Interviewer: We have two chains here. The target is an acylphosphatase from Bacillaceae: MECWLMKVYGRVQGVGFRYFTQTEALTLNINGWAKNEDDGTVTVYAIGTASSLEAFLTKVETGPPFAKVKKVTVNKQEEWTNPSTFQIR
The binder is a nanobody, and this is its starting sequence: EVQLVESGGGLVQAGESLRLSCAASGSNLSDAQMGWYRQPPGKQREGVAAIISPDLQFYAESVKGRFAISKANAKNTVYLQMNSLRPEDTAVYYCKVKIGRTEYWGQGTQVTVSS

Here is the predicted structure of the unmutated complex.
């Protein structure tokens, strides 16, 4: 189990990004949350197996149909708590 | 390598309905996001509706409650049911398929709604 903190850049707010991310996370058994930030980015906090997180990153890089994802940064976390589901914040 | 054919457009009066179809061929569609964009006269192209799975659909606010998107997986075909049409829905409607970051577009079908 690993925890990745991702920051998603591009046209990624107002396009259903957090909803898309939540749905993909549930399919891949990823816990965590997605949050719109004031700077126009989306933060995604994701906990799962390394292989599930790699698959999840590919989905985040694609984004929902109306999004344009320009860049995703990933920072692996040393300390983390495992929420029981994937929340929209 | 992916070809899209839109159909079902035409001229209708306000309040009437149309159903658009988009048939996809020659693609790896299992991971595809499929949907509809439109370009009103003199305006930028805008997203209308898209579907990833039966449980994951997206709509523009201006069409929620009036338009419904669906997909027939056996035919690789996506449909847009457009109810309660308004003159402002007049546009060229384009089918789009997105596989990963790659986008494929149809040639467009004209929808004209007269008052």
């Amino acid at each position: 189990m690993e925890c990745w903190l991702m920051k998603v850049y591009g046209r990624v707010q107002g396009v259903g990004f957090r909803y898309f991310t939540q749905t993909e996370a549930l399919t891949l058994n990823i816990n965590g949350w997605a949050k719109n930030e004031d700077d126009g980015t989306v933060t995604v906090y994701a906990i799962g197996t390394a292989s599930s997180l790699e698959a999840f990153l590919t989905k985040v890089e694609t984004g929902p149909p109306f999004a344009k994802v320009k860049k995703v940064t990933v920072n692996k976390q040393e300390e983390w708590t495992n929420p029981s589901t994937f929340q929209i914040r | 390598e992916v070809q899209l054919v839109e159909s079902g457009g035409g001229l209708v009066q306000a309040g009437e309905s149309l159903r658009l179809s988009c048939a996809a061929s020659g693609s790896n569609l299992s991971d595809a996001q499929m949907g509809w964009y439109r370009q009103p006269p003199g305006k930028q192209r805008e997203g209308v509706a898209a579907i990833i799975s039966p449980d994951l659909q997206f709509y523009a606010e201006s069409v929620k409650g009036r338009f419904a998107i669906s997909k027939a997986n056996a035919k690789n075909t996506v449909y847009l049911q457009m109810n309660s049409l308004r003159p402002e829905d007049t546009a060229v409607y384009y089918c789009k398929v997105k596989i990963g970051r790659t986008e494929y577009w149809g040639q467009g079908t004209q929808v004209t709604v007269s008052s």
Where on the target does the binder sit?

Designer: On a patch built from two helices and the loops beside them. One helix offers Tyr19, Phe20 and Thr23, the other Thr58, Glu61 and Thr62, and the loop from Gly63 to Ala67 runs alongside, with Pro65 and Phe66 exposed. The middle is greasy and the rim is more polar. The nanobody reaches it with all three CDRs and framework Tyr37. Residues are numbered straight along each chain, not by an antibody scheme.

Interviewer: What kind of evidence are we discussing?

Designer: Structures and outcomes alike are computed, not measured: each effect on binding is inferred from how a structure prediction model scores the interface. Every round edits the best design so far, which I'll call the parent.

Interviewer: The first round is I52L. What is Ile52 doing?

Designer: Ile52, in CDR2, packs against the target's Phe20 and Pro65. With leucine there the design ranks lower, so the parent stays. Leu52 still meets both residues, but binder Phe58 loses Phe20 and Lys98 loses a hydrogen bond to the backbone of Ala67. Leucine is as greasy as isoleucine, so its different branching may be what disturbs the neighbors.

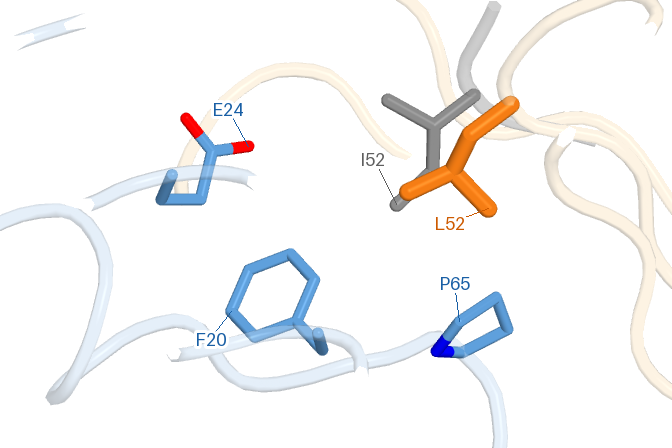
Close-up of I52L, with the old side chain in gray, the new one in orange and the target's Phe20, Glu24 and Pro65 in blue. Only one of the repeated predictions is pictured each time, with dashes for its possible hydrogen bonds; the text goes by what most predictions agree on, which may be fewer bonds.

Interviewer: Next, F58I/R101L. What do those two residues touch?

Designer: Phe58, in CDR2, lies across the target's Gly16, Tyr19, Phe20, Pro64, Pro65 and Phe66. Arg101, in CDR3, only grazes Glu61 and Val69. Predicted affinity falls sharply, and the parent stays. The model can't place the variant reliably, so there are no new contacts to read. Losing the broad aromatic ring of Phe58 is a plausible cause, though the pair leaves that unproven.

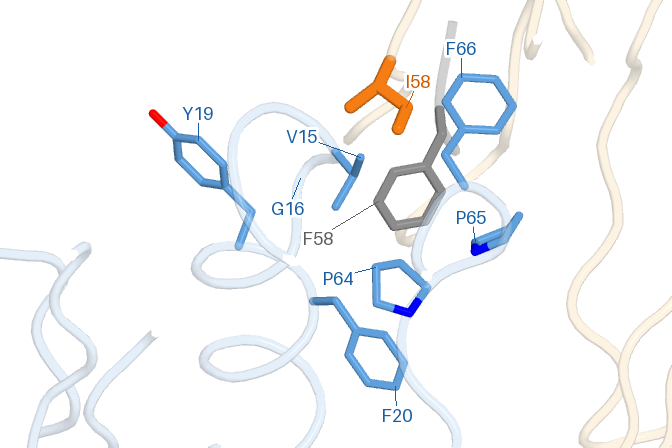
Close-up of F58I beside the target's Val15, Gly16, Tyr19, Phe20, Pro64, Pro65 and Phe66.

Interviewer: The next round is N28D/R101K. What is at stake there?

Designer: Little direct contact. Asn28, in CDR1, has no steady partner on the target, and Arg101 has only its light touch on Glu61 and Val69. The variant ranks level with the parent, which is kept. Asp28 finds no partner either, and Lys101 grazes the same two residues. Lys96 and Lys98 each lose a hydrogen bond to the target's backbone, at Pro65 and Ala67, and the contacts don't explain why that costs nothing.

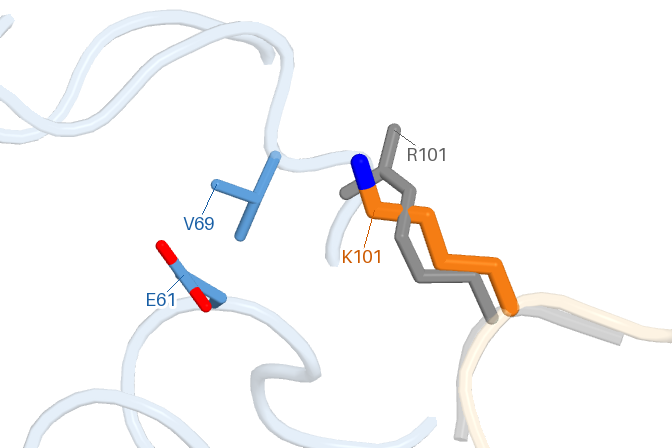
Close-up of R101K near the target's Glu61 and Val69.

Interviewer: Now L56F/R101L. Where does Leu56 sit?

Designer: In CDR2, packed against the target's Tyr19, Phe20 and Thr23, while Arg101 is still at the edge. Predicted affinity is essentially unchanged, and the parent stays. Phe56 covers the same three residues, and Leu101 brushes Glu61 and Thr62. Lys98 gives up its bond to the backbone of Ala67. Phenylalanine is larger but still greasy, which probably lets it stand in for leucine here.

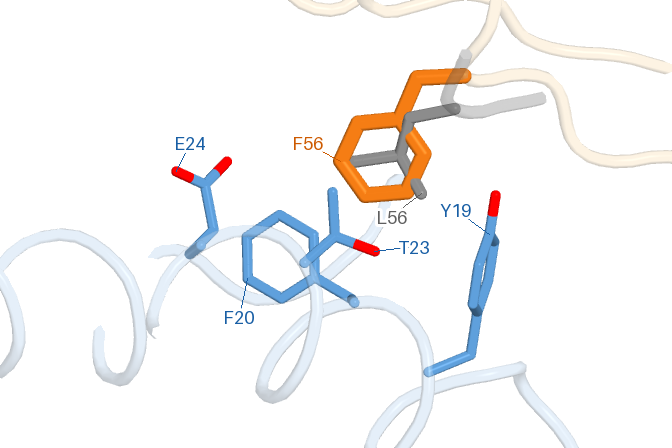
Close-up of L56F against the target's Tyr19, Phe20, Thr23 and Glu24.

Interviewer: The following round is I52V/R101K. What does the parent have at those positions?

Designer: Ile52 on the target's Phe20 and Pro65, and Arg101 grazing Glu61 and Val69. This double edit ranks higher and becomes the new parent. Val52 keeps only Pro65, while Lys101 now packs on Glu61, its opposite in charge. Yet three hydrogen bonds disappear, from Asp55 to Tyr19, Lys96 to Pro65 and Lys98 to Ala67. The contact list doesn't account for the gain, and the two edits can't be separated.

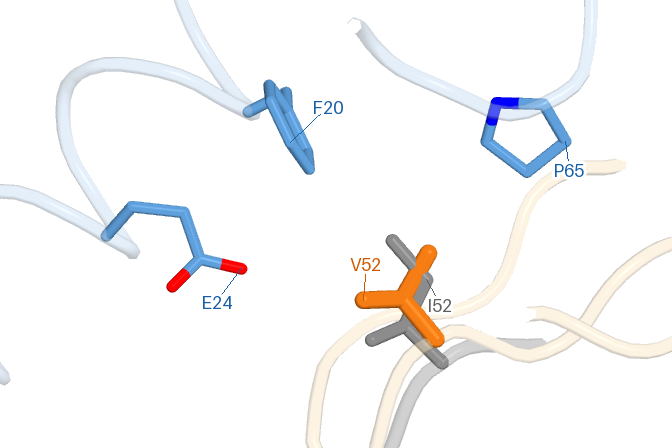
Close-up of I52V near the target's Phe20, Glu24 and Pro65.

Interviewer: L56D is next, on that new parent. What does it replace?

Designer: The same Leu56 contacts, with the target's Tyr19, Phe20 and Thr23. The edit is expected to reduce affinity greatly, so it is dropped. No dependable placement emerges for Asp56. The likely reason is that a negative charge is poorly suited to a spot lined by two aromatic rings.

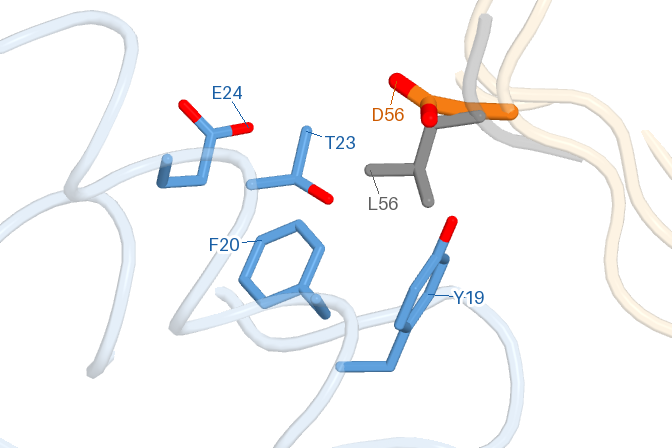
Close-up of L56D facing the target's Tyr19, Phe20, Thr23 and Glu24.

Interviewer: Then A50G/K96H. What do Ala50 and Lys96 contribute?

Designer: Ala50, in CDR2, packs on the target's Pro65 and Phe66. Lys96, in CDR3, merely skims Pro65 in this parent. The pair is expected to enhance affinity, and it is carried forward. Gly50 and His96 both touch lightly. Around them, Val52 picks up Phe20 and Lys98 gains hydrogen bonds to the backbone of Pro64 and Ala67, while Phe58 loses Phe66. Less bulk at position 50 may let the neighbors settle, but histidine could share the credit.

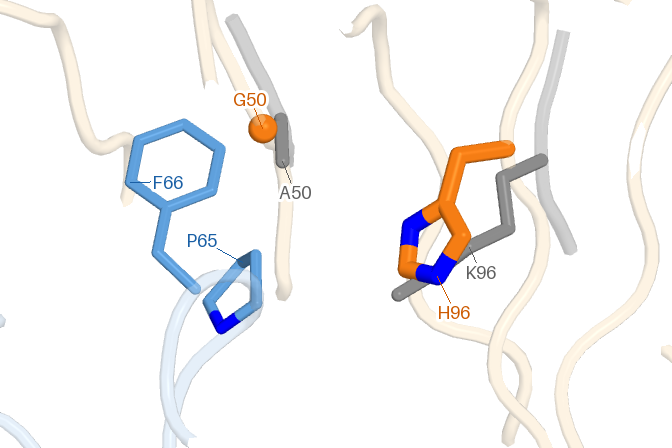
Close-up of A50G and K96H beside the target's Pro65 and Phe66.

Interviewer: K98E comes next. What is Lys98 holding?

Designer: A good deal. From CDR3 its side chain hydrogen-bonds to the target's backbone at Thr62, Pro64 and Ala67, and it packs on Thr62. With glutamate the design ranks far lower, and the parent stands. The model offers no trustworthy pose. Glutamate is shorter and carries the opposite charge, so it probably can't replace what lysine does.

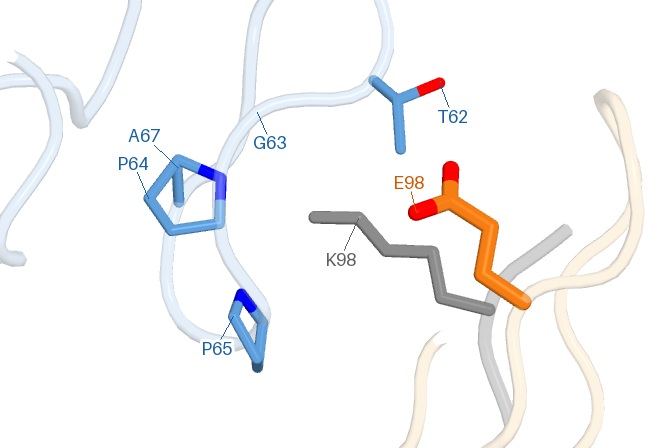
Close-up of K98E, laid onto the earlier design's pose, with the target's Thr62, Gly63, Pro64, Pro65 and Ala67.

Interviewer: The next pair is L56V/K98T. What does each residue do beforehand?

Designer: Leu56 packs on the target's Tyr19, Phe20 and Thr23, and Lys98 has the bonds to Thr62, Pro64 and Ala67. Predicted affinity drops steeply, so neither edit is kept. Neither new side chain can be placed with confidence. Both are shorter than what they replace, and threonine also lacks the charge, but the round can't say which change matters more.

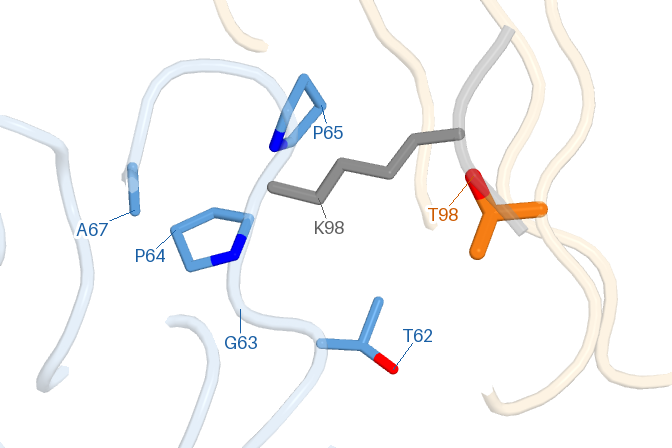
Close-up of K98T near the target's Thr62, Gly63, Pro64, Pro65 and Ala67.

Interviewer: L56R/Y59K follows. What about Tyr59?

Designer: Tyr59, in CDR2, just skims the target's Phe66, whereas Leu56 is packed on Tyr19, Phe20 and Thr23. The variant ranks far below the parent, which remains. The model is unsure where either new residue goes. Putting a charged arginine into the greasy spot is the likelier problem, though lysine at 59 isn't cleared.

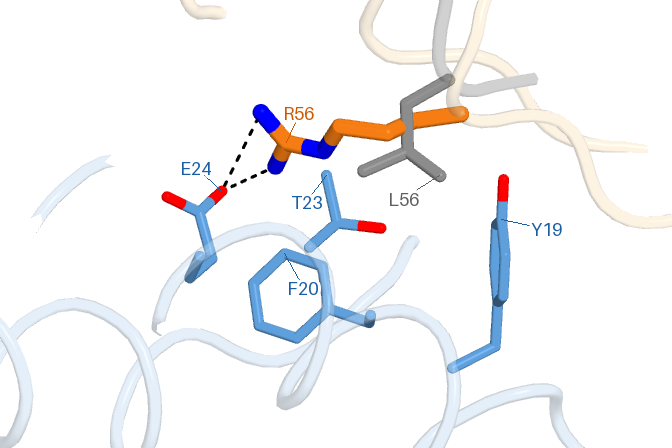
Close-up of L56R against the target's Tyr19, Phe20, Thr23 and Glu24.

Interviewer: The next edit stands alone, L56Y. What should a reader weigh?

Designer: That Leu56 has the same three partners, Tyr19, Phe20 and Thr23, and that tyrosine is phenylalanine plus a hydroxyl. Affinity is predicted to fall heavily, and the parent stays. Again there is no reliable pose. Since Phe56 held level in an earlier parent, alongside R101L, size alone is a weak explanation. The added polar group may be what doesn't fit.

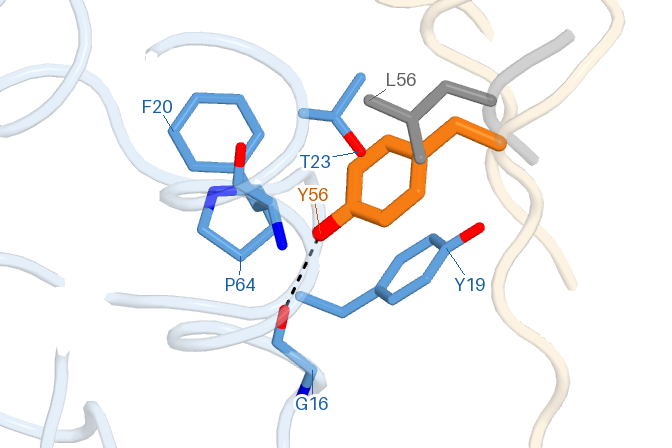
Close-up of L56Y near the target's Gly16, Tyr19, Phe20, Thr23 and Pro64.

Interviewer: On to CDR1, with Q33A. What does Gln33 do?

Designer: Its side chain hydrogen-bonds to the backbone of the target's Gly63 and also packs on Pro65. The alanine version ranks far lower and is set aside. Ala33 still rests on Pro65, and Lys98 even adds contacts there, including a backbone hydrogen bond. What has gone is the bond to Gly63, which alanine has no polar group to make. That loss is the probable cause.

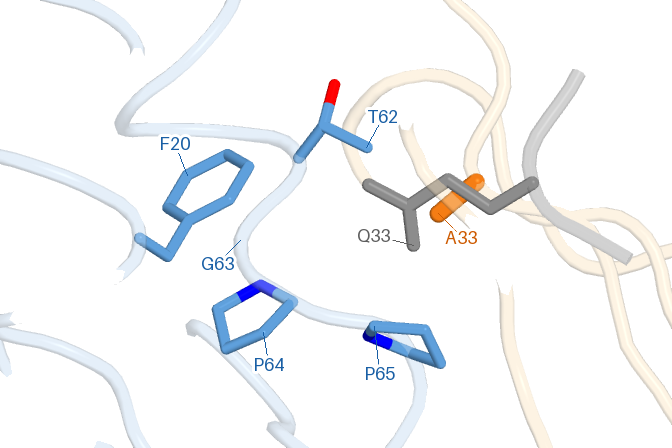
Close-up of Q33A beside the target's Phe20, Thr62, Gly63, Pro64 and Pro65.

Interviewer: V52T is the next round. What does Val52 touch now?

Designer: The target's Phe20 and Pro65. With threonine, predicted affinity falls, and valine is retained. Thr52 keeps Pro65 but loses Phe20. The two side chains are close in size, so the likely difference is threonine's polar hydroxyl, which is less at home beside an aromatic ring.

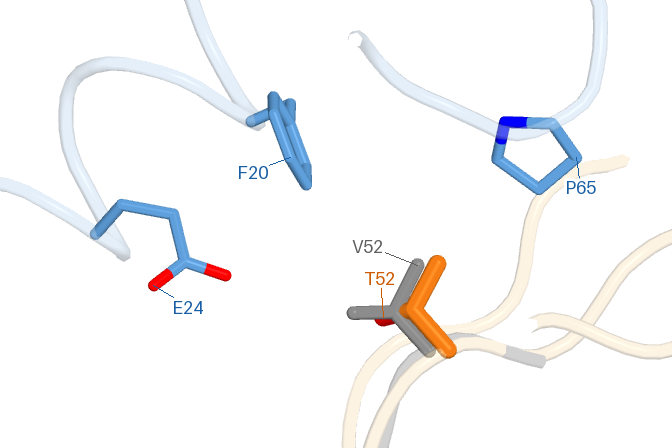
Close-up of V52T near the target's Phe20, Glu24 and Pro65.

Interviewer: Next is F58M/K98H. What do those positions hold in this parent?

Designer: Phe58 spans the target's Gly16, Tyr19, Phe20, Pro64 and Pro65, and Lys98 bonds to the backbone of Thr62, Pro64 and Ala67. Together the edits are expected to cut affinity severely, and the parent stays. No pose can be trusted. Methionine is greasy but not aromatic, and histidine is shorter than lysine. Either could be responsible.

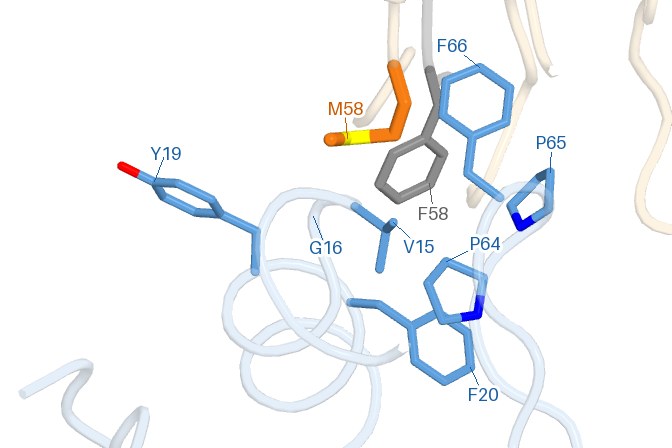
Close-up of F58M against the target's Val15, Gly16, Tyr19, Phe20, Pro64, Pro65 and Phe66.

Interviewer: Then D55S/G100L. What are Asp55 and Gly100 doing?

Designer: Asp55, in CDR2, lightly touches the target's Tyr19. Gly100, in CDR3, uses its own backbone to hydrogen-bond with Thr62. The result is a near tie, so the parent is kept. Ser55 has the same faint touch, and Leu100 skims Thr58 and Thr62 without the old bond. Lys98 adds packing on Pro65, which may offset that loss.

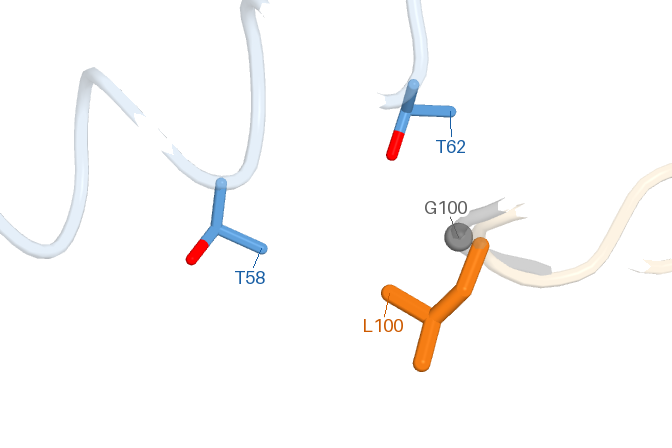
Close-up of G100L near the target's Thr58 and Thr62.

Interviewer: Q33M is up next. What would change from glutamine?

Designer: Gln33 has its hydrogen bond to the backbone of Gly63 and its packing on Pro65, and methionine is of similar length but greasy. The design ranks far lower, and glutamine remains. Met33 packs on both Phe20 and Pro65, but the Gly63 bond is gone and Phe58 loses Tyr19 and Phe20. Extra greasy contact apparently doesn't make up for the missing polar one.

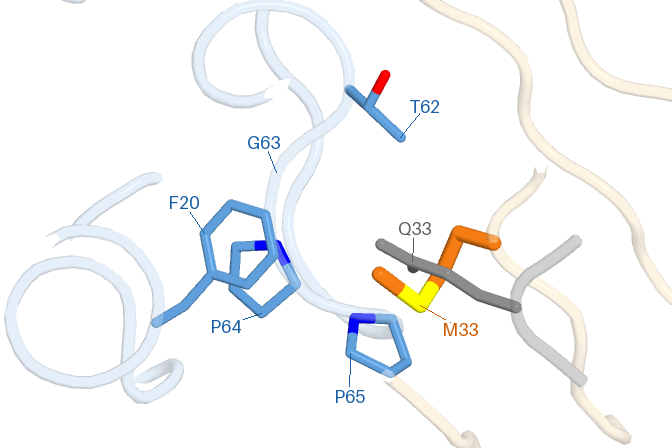
Close-up of Q33M beside the target's Phe20, Thr62, Gly63, Pro64 and Pro65.

Interviewer: The next round is Q33V/K98V. What do the two have in common?

Designer: Both originals hydrogen-bond to the target's backbone, Gln33 at Gly63 and Lys98 at Thr62, Pro64 and Ala67. Predicted affinity collapses, and the parent stays. The variant has no dependable pose. Valine can't form side-chain hydrogen bonds at either site, a likely reason, though the two losses can't be weighed separately.

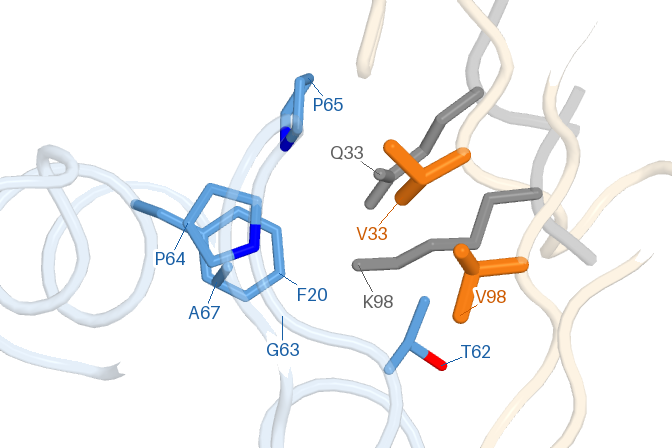
Close-up of Q33V and K98V near the target's Phe20, Thr62, Gly63, Pro64, Pro65 and Ala67.

Interviewer: Now G50F/D55N. What is there to start with?

Designer: Two light touches, Gly50 on the target's Pro65 and Phe66, and Asp55 on Tyr19. The variant ranks far lower and isn't adopted. Phe50 does pack on Pro65 and Phe66, and Phe58 regains Phe66. But Tyr37 loses Phe66, and Lys98 loses its packing on Thr62 and its bond at Pro64. The bulk of Phe50 probably pushes neighbors aside, although D55N came with it.

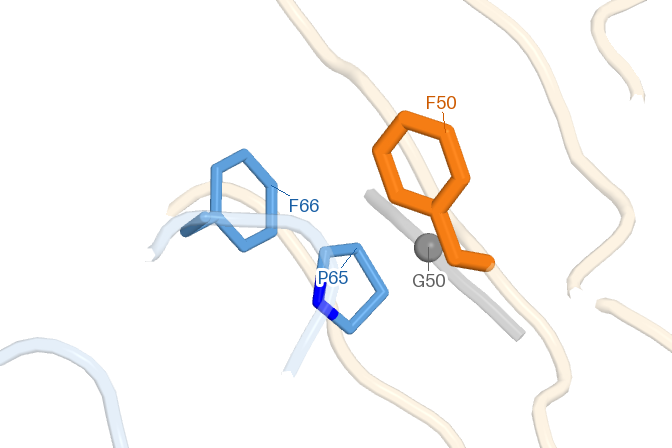
Close-up of G50F against the target's Pro65 and Phe66.

Interviewer: And G100Y?

Designer: Gly100 has that backbone hydrogen bond to Thr62 and no side chain to offer. With tyrosine the design ranks higher and becomes the parent. Tyr100 packs on the target's Thr58 and Glu61 and hydrogen-bonds to Glu61. Lys98 adds Pro65, and Lys101 packs on Glu61. This is a single edit, so the gain is its own, probably because tyrosine brings both an aromatic surface and a polar group.

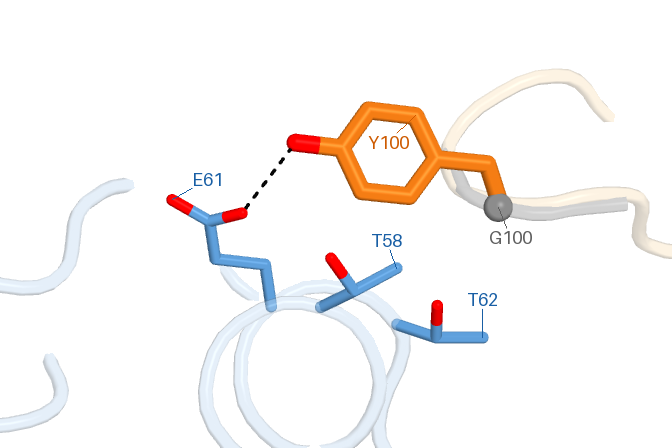
Close-up of G100Y near the target's Thr58, Glu61 and Thr62.

Interviewer: Which design is best overall?

Designer: That last one. It carries I52V, R101K, A50G, K96H and G100Y, and it ranks far above the start, with a confidently predicted interface. Its sequence: EVQLVESGGGLVQAGESLRLSCAASGSNLSDAQMGWYRQPPGKQREGVAGIVSPDLQFYAESVKGRFAISKANAKNTVYLQMNSLRPEDTAVYYCHVKIYKTEYWGQGTQVTVSS

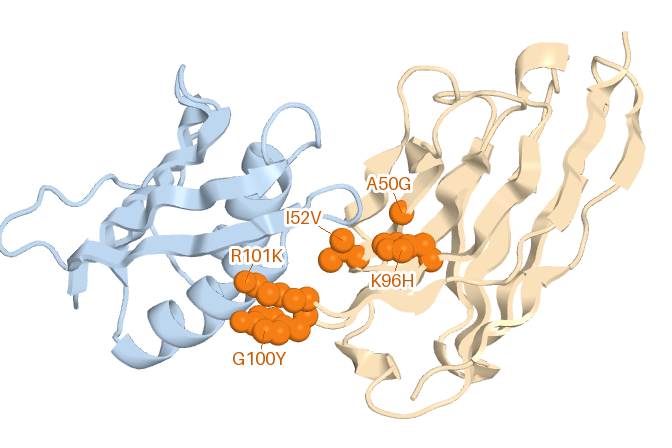
The whole final complex, with the target in pale blue, the binder in pale orange and the side chains that differ from the start as orange spheres.

Interviewer: So what does this target want from a binder?

Designer: The predictions favor a greasy center with polar anchors around it. Position 56 wants an uncharged, greasy side chain against Tyr19, Phe20 and Thr23. Leucine serves, and phenylalanine held level alongside another edit, but aspartate and tyrosine each fail badly alone. Position 58 appears to want phenylalanine's ring, though isoleucine and methionine were tried only in pairs. At 52, leucine and threonine each rank lower, while valine came in with R101K, so a compact, branched, greasy residue looks best.

Interviewer: And the anchors?

Designer: Keep glutamine at 33 for the Gly63 backbone, since alanine and methionine each lose that bond and rank far lower. Keep lysine at 98 for the backbone from Thr62 to Ala67. Glutamate fails there alone, and threonine, histidine and valine fail in company. Tyrosine at 100 is the clearest gain, reaching Thr58 and Glu61. Lysine at 101 also packs on Glu61, though its own share is unsettled. Tyr37 and Glu103 were never varied, but the final model shows Tyr37 on Pro65 and Phe66, and Glu103 in a salt bridge with the target's Lys68.

Interviewer: What should be avoided?

Designer: Charge at 56, and the loss of the polar side chains at 33 and 98. Bulk at 50 also looks risky: glycine arrived in a favorable pair and phenylalanine in a very poor one. And don't simply count contacts, because several variants gained some and still ranked far lower.